Scientist: The target is HPr from Collinsella, a small phosphocarrier protein that passes phosphate along in bacterial sugar uptake. The sequence may be one domain of it. The binder is a nanobody, and both chains are numbered straight through from their first residue, not by an antibody scheme.
Target sequence: MYSKTTTIVNASGLHARPAAVFAKQAGAYESKVTIRNITKASSALDATSMLSIMMLAAKQGDEVEIAAEGADEEKAVDELVQLLEDGCGE
Starting nanobody: QVQLVESGGGLVQAGGSLRLSCAASRSISGIVDVGWYRQAPGKQRELVADIDLFDSTRYADSVKGRFTIARDNAKNTAYLQMNSLKPEDTAVYYCNALYDDGEIQNLWGQGTQVTVSS

Predicted starting complex, target first:
């Protein structure tokens, strides 16, 4: 298992559009990927589910943790953290 | 397959109002977001407004206070009420829906022209 934390940069948080971008990319890895909202003390949720990501209620400035377990776990976490820091295309 | 059909566009004088409608060809379950985008000639497509499954709305700064997005799930329709129209609002307006039916789907309408004359 490999994990990193980062801060949400999107002005409207992880709303539907960035959630869709993140979930789609998270589904491209062999590893099982989860995300949780550290700031709001959420459980880890399936990072490939757009609805689960939206339910984190992650707002701008919230800290989230990306975790992955599998053959490409380090690549998955590092790339997904970078995607979040880039604003998921926003 | 599901299609989005926009209507309500046209020519209007500055200060006027239009109501755009976006109807789905059939009921769509799993909708997480419906929105309106616009594109003027030579410009990139930009968000105008969207509404998510929790009824949270976003508006472009240029339209706040003038435009209102709403949806009617019983009619599979989303609306954009556009008041106090300005020539700068002239564009093709596109409806967009995001839904998850086991795969993430991103569906666009064909667009409707809005032209605001001075």
């Amino acid at each position: 298992m490999y994990s990193k934390t980062t801060t949400i940069v999107n002005a409207s948080g992880l709303h539907a559009r960035p959630a869709a971008v993140f979930a789609k990319q998270a589904g491209a890895y062999e590893s099982k990927v989860t995300i949780r909202n550290i700031t709001k003390a959420s459980s880890a949720l399936d990072a490939t589910s757009m609805l689960s990501i939206m339910m984190l209620a992650a707002k701008q400035g919230d800290e989230v943790e990306i975790a992955a377990e599998g053959a490409d776990e380090e690549k998955a976490v590092d790339e997904l953290v970078q995607l979040l820091e880039d604003g998921c295309g926003e | 397959q599901v299609q989005l059909v926009e209507s309500g566009g046209g020519l209007v004088q500055a200060g006027g109002s239009l109501r755009l409608s976006c109807a789905a060809s059939r009921s769509i379950s799993g909708i997480v977001d419906v929105g309106w985008y616009r594109q003027a000639p030579g410009k990139q497509r930009e968000l105008v407004a969207d509404i998510d499954l929790f009824d949270s709305t976003r508006y472009a700064d240029s339209v706040k206070g003038r435009f209102t997005i709403a949806r009617d799930n019983a009619k599979n329709t989303a609306y954009l009420q556009m008041n106090s129209l300005k020539p700068e609002d002239t564009a093709v307006y596109y409806c967009n829906a995001l839904y998850d039916d086991g795969e993430i789907q991103n569906l666009w309408g064909q667009g409707t022209q809005v032209t605001v004359s001075s």
What does the site look like?

Colleague: It is mostly helical: the target's Ala16, Arg17, Ala20, Val21 and Lys24, with Met50 and Leu51 alongside and Ser12 and His15 in loops. So there are small alanines, greasy patches and two positive charges. Both the structures and the verdicts here come from computation, with binding effects predicted from modelled interfaces, not measured.

Scientist: The first step is a double swap, Val32Ile/Arg58His. Binder Val32, in CDR1, packs against the target's Met50 and Met54. Arg58, in CDR2, hydrogen-bonds to His15 and pairs with Glu90, though it sits near the like-charged Arg17. Does the pair sacrifice binding strength?

Colleague: Yes, a great deal of predicted strength is sacrificed, so the start remains the best design so far. The model finds no placement it trusts, so there are no new contacts to read. Histidine is shorter than arginine and usually uncharged, which may cost the Glu90 pairing, but the two swaps can't be separated.

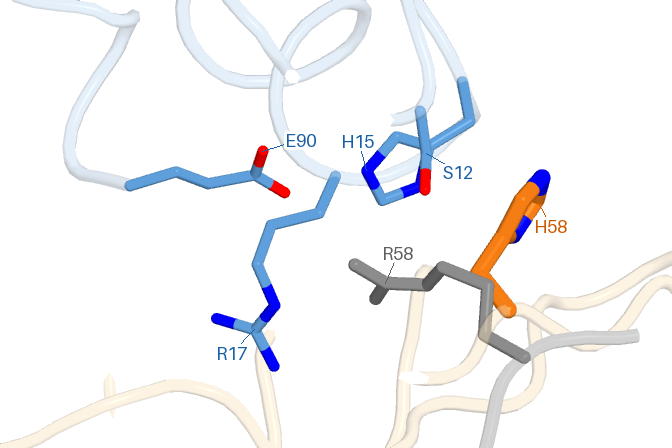
Close-up of Arg58His, with the old side chain in gray, the new one in orange and the target's Ser12, His15, Arg17 and Glu90 in blue. These views use one predicted model apiece and draw its polar contacts as dashes; only those that persist from model to model count as bonds in the text.

Scientist: Next, Leu98Gln in CDR3. Leu98 rests on the target's Ala16 and Arg17. If the swap were adopted, would it be worth keeping for binding?

Colleague: No, predicted binding declines sharply, and the start stands. Again no reliable pose emerges. Glutamine is about leucine's size but polar, so a likely reason is that this spot prefers a greasy side chain.

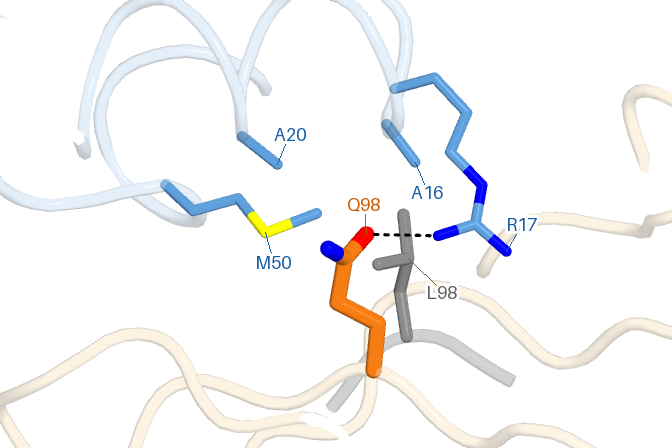
Close-up of Leu98Gln beside the target's Ala16, Arg17, Ala20 and Met50.

Scientist: The same position, then, with a large greasy residue: Leu98Trp, still on the starting design. Does that compromise binding relative to the best design so far?

Colleague: Yes, the prediction is worse, though not as drastically as with glutamine. The start is kept. The modelled position isn't dependable, so the reason is a guess: tryptophan may simply be too bulky here.

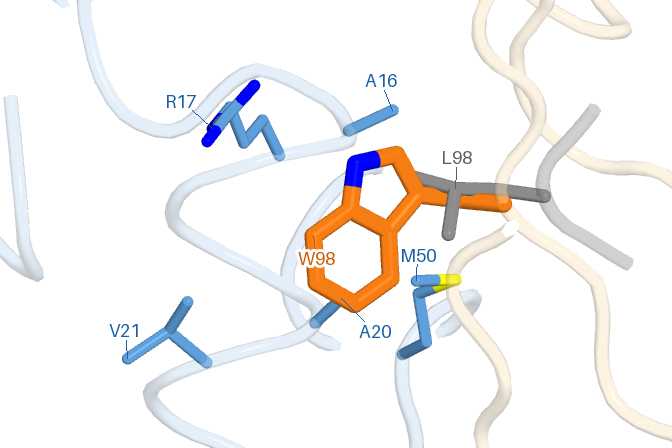
Close-up of Leu98Trp beside the target's Ala16, Arg17, Ala20, Val21 and Met50.

Scientist: Now Ile104Leu, also in CDR3. Ile104 packs on the target's Ala20 and Met50. Does this swap sacrifice binding strength?

Colleague: No, predicted strength improves, and this becomes the best design so far. The whole pose shifts. Leu104 now lies against Ala20, Val21 and Lys24, while binder Val32 gains Ala16 and Ala20. Some contacts go, including Tyr37 with Arg17 and Asp52 with Met54. Leucine and isoleucine are the same size, so the difference is probably one of shape.

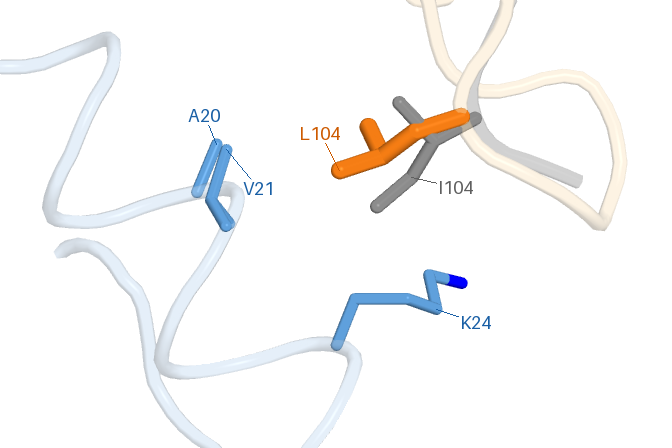
Close-up of Ile104Leu, the old binder laid onto the new pose, with the target's Ala20, Val21 and Lys24.

Scientist: On that design, Leu53Ile in CDR2. Leu53 packs on the target's Met50. Would it be worth keeping?

Colleague: No, binding is predicted to decline, so Leu53 stays. Ile53 has only a faint contact with Met50, and Asp33 no longer packs on Arg17. Binder Asn106 picks up a hydrogen bond to Arg17, but that evidently doesn't make up the difference. Isoleucine's branched shape may suit Met50 less well.

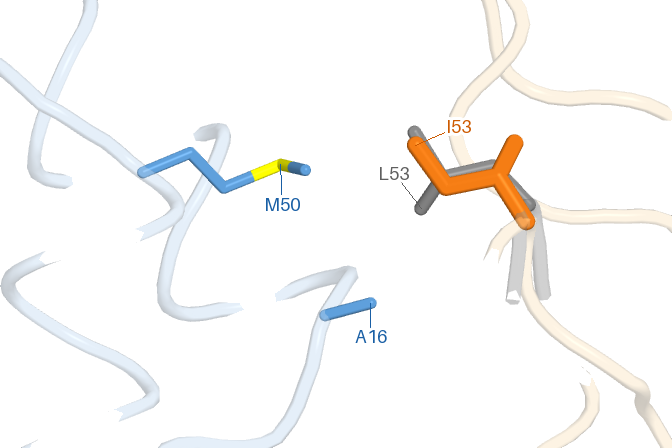
Close-up of Leu53Ile beside the target's Ala16 and Met50.

Scientist: Asp33Ser next. Asp33, in CDR1, packs on the target's Arg17 and forms a salt bridge with it. Does the swap compromise binding relative to the best design so far?

Colleague: Yes, the model expects weaker binding, and Asp33 is kept. Ser33 still touches Arg17 and hydrogen-bonds to it, but serine has no charge, so the salt bridge is gone. Binder Arg58 also ends up near Arg17, positive facing positive. Losing the negative charge is the likely cost.

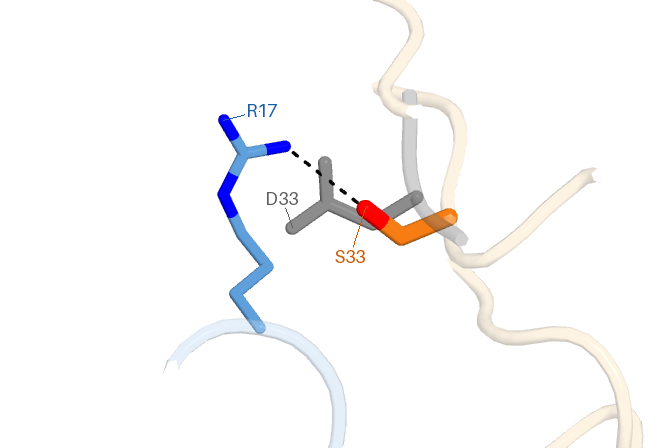
Close-up of Asp33Ser beside the target's Arg17.

Scientist: Then Val32Leu, by itself this time. In the current pose Val32 packs on the target's Ala16 and Ala20. Does it sacrifice binding strength?

Colleague: Yes, and heavily, by the prediction, so valine stays. The model can't place this variant with any certainty. Leucine is only slightly larger than valine, but there may be little spare room against those alanines.

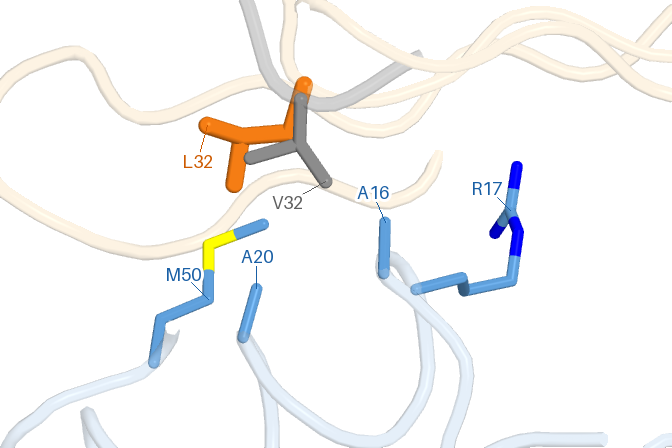
Close-up of Val32Leu beside the target's Ala16, Arg17, Ala20 and Met50.

Scientist: Back to CDR3 with Leu104Trp. Leu104 is the residue lying on the target's Ala20, Val21 and Lys24. If adopted, would tryptophan be worth keeping?

Colleague: No, predicted binding falls a long way, and Leu104 remains. There is no trustworthy pose to inspect. Tryptophan is greasy too, so size is the likelier problem.

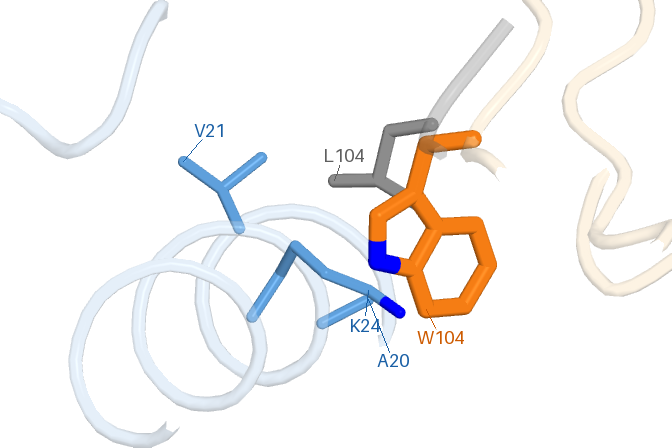
Close-up of Leu104Trp, the variant laid onto the earlier design's pose, with the target's Ala20, Val21 and Lys24.

Scientist: The next step is a pair, Leu53Ile/Asn96Thr. Leu53 packs on the target's Met50, and Asn96, in CDR3, hydrogen-bonds to Arg17. Does the pair compromise binding?

Colleague: Yes, severely, according to the prediction, and neither swap is carried forward. The model isn't sure where this binder sits. Leu53Ile alone was already predicted to be worse. Threonine may add to the harm, but it was never tried alone.

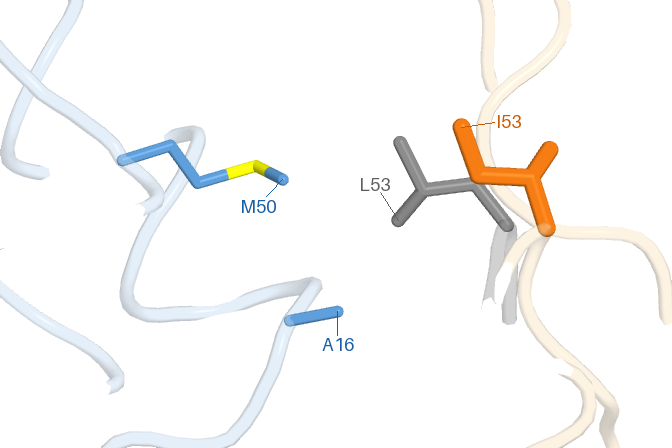
Close-up of Leu53Ile from the paired swap, laid onto the earlier design's pose, with the target's Ala16 and Met50.

Scientist: Asp100Tyr, then. Asp100, in CDR3, forms a salt bridge with the target's Lys24. Does replacing it sacrifice binding strength?

Colleague: Yes, much of the predicted strength goes, so Asp100 stays. No firm pose comes out. Tyrosine brings an aromatic ring but no negative charge for Lys24, which is probably what matters.

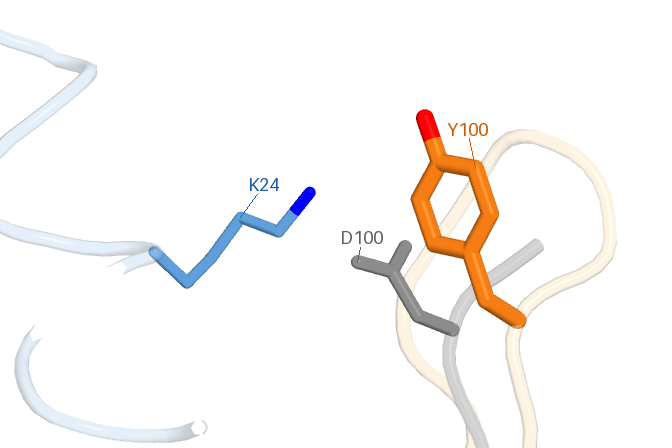
Close-up of Asp100Tyr, the variant laid onto the earlier design's pose, with the target's Lys24.

Scientist: Position 98 again, with Leu98Val. Since the pose shifted, Leu98 packs only on the target's Arg17. Would valine be worth keeping?

Colleague: No, the model predicts a steep decline, and leucine is retained. The new contacts can't be read with confidence. Valine is greasy but shorter, so it may not cover enough of the surface.

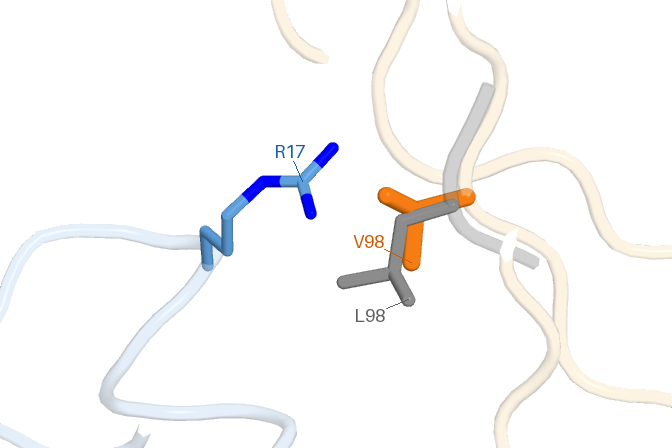
Close-up of Leu98Val, the variant laid onto the earlier design's pose, with the target's Arg17.

Scientist: Another pair: Asp52Glu in CDR2 with Asn106Asp in CDR3. Asp52 packs on the target's Ala16, while Asn106 has only a marginal contact with Arg17. Does Asp52Glu/Asn106Asp compromise binding relative to the best design so far?

Colleague: No, it's a predicted improvement, and both swaps are carried forward. Glu52 hydrogen-bonds to His15 and to the backbone of Arg17, and packs on His15 and Ala16. Asp106 forms a salt bridge with Arg17. Binder Arg58 loses its packing on His15. A longer acid and an added negative charge both plausibly suit this positive patch, but the pair doesn't show which helps more.

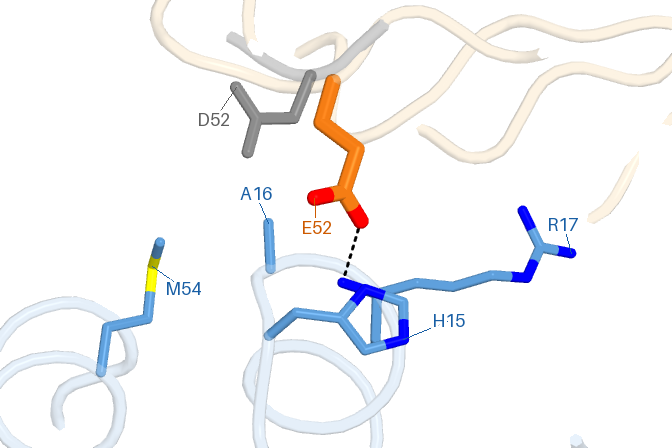
Close-up of Asp52Glu beside the target's His15, Ala16, Arg17 and Met54.

Scientist: Asp106Pro follows directly. It would replace the residue now paired with the target's Arg17. Does it sacrifice binding strength?

Colleague: Yes, a large loss is predicted, and Asp106 stays. The pose is too uncertain to interpret. Proline has no charge and also stiffens the backbone, and either could be to blame.

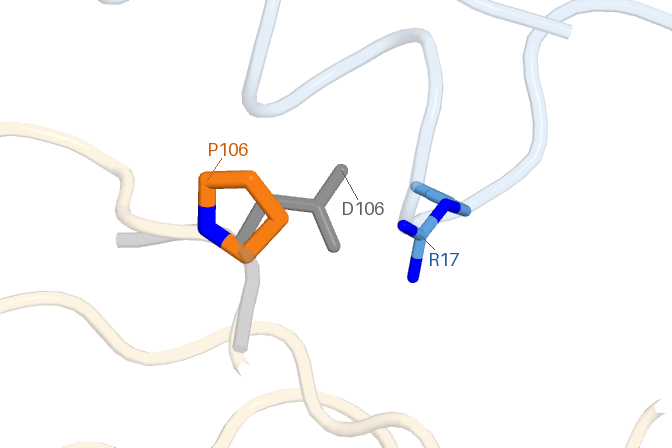
Close-up of Asp106Pro, the variant laid onto the earlier design's pose, with the target's Arg17.

Scientist: Now Leu53Tyr/Asn96Gln. Leu53 is on the target's Met50 and Asn96 hydrogen-bonds to Arg17, as before. Would this pair be worth keeping?

Colleague: No, predicted binding drops far, so both old residues stay. Yet Tyr53 reaches Met50 and Leu51, Gln96 keeps the hydrogen bond to Arg17, and Arg58 packs on His15 again. The one listed loss is Glu52's hydrogen bond to the Arg17 backbone. The contacts don't really explain so large a drop.

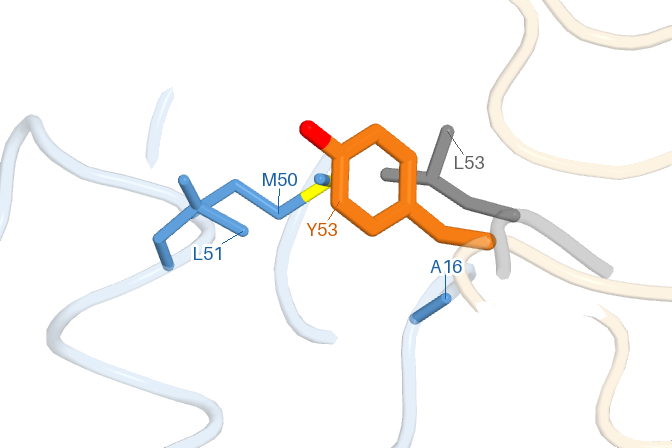
Close-up of Leu53Tyr beside the target's Ala16, Met50 and Leu51.

Scientist: Leu98Phe next, with Leu98 still packed on the target's Arg17. Does it compromise binding?

Colleague: No, the model favors it, and it becomes the best design so far. Phe98 covers Val21 as well as Arg17. There is a price: Glu52 loses its packing on His15 and its bond to the Arg17 backbone, and Asp106 loses its salt bridge. Phenylalanine's flat, greasy ring probably covers more than leucine without tryptophan's bulk.

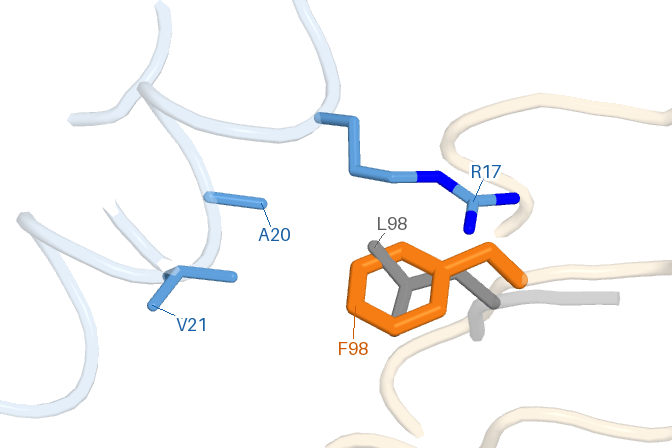
Close-up of Leu98Phe beside the target's Arg17, Ala20 and Val21.

Scientist: And Asp33Leu, on that design? Asp33 holds a salt bridge with the target's Arg17. Does leucine sacrifice binding strength?

Colleague: Yes, very markedly in the prediction, so Asp33 stays. The variant has no dependable pose. Leucine is greasy and uncharged, so it can't answer Arg17's positive charge.

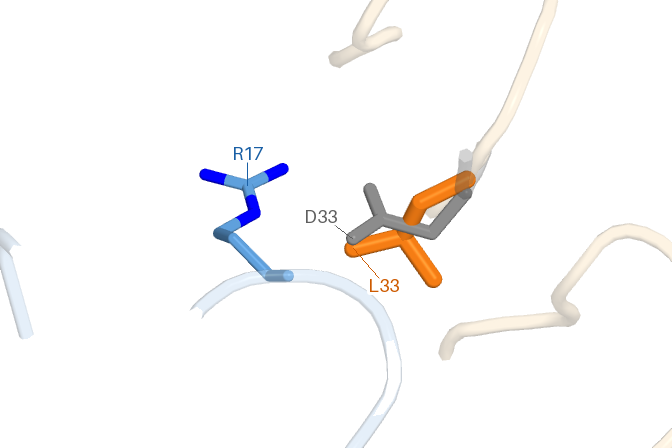
Close-up of Asp33Leu, the variant laid onto the earlier design's pose, with the target's Arg17.

Scientist: Which design is best overall, then?

Colleague: The one carrying Asp52Glu, Leu98Phe, Ile104Leu and Asn106Asp. It is predicted to bind far better than the start, with a confidently modelled interface, though whether it truly binds is unknown.
Final nanobody: QVQLVESGGGLVQAGGSLRLSCAASRSISGIVDVGWYRQAPGKQRELVADIELFDSTRYADSVKGRFTIARDNAKNTAYLQMNSLKPEDTAVYYCNAFYDDGELQDLWGQGTQVTVSS

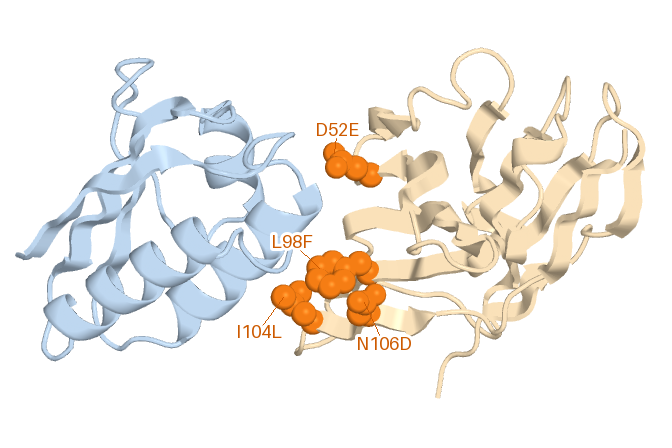
The whole final complex, with the target in pale blue, the binder in pale orange and the side chains that differ from the start as orange spheres.

Scientist: So what does this target want from a binder?

Colleague: The predictions favor negative charge facing its positive residues: Asp33 toward Arg17 and Asp100 toward Lys24. Serine or leucine at 33, and tyrosine at 100, all look worse. Glu52, which hydrogen-bonds to His15, belongs with these, but it arrived together with Asp106, whose salt bridge is absent from the final model. Asp106's own value is therefore unsettled, though proline there looks poor.

Scientist: And the greasy positions?

Colleague: They seem to need a close fit. At 98, phenylalanine is favored over leucine, while valine, tryptophan and polar glutamine all fall short. At 104, leucine beats isoleucine, and tryptophan does badly. Val32 should stay small beside the alanines, and Leu53 is better left alone than made isoleucine. Asn96 and Arg58 are best kept too, with less certainty, because they were changed only in pairs. What to avoid is losing the acids at 33 and 100, or adding bulk where the surface is tight.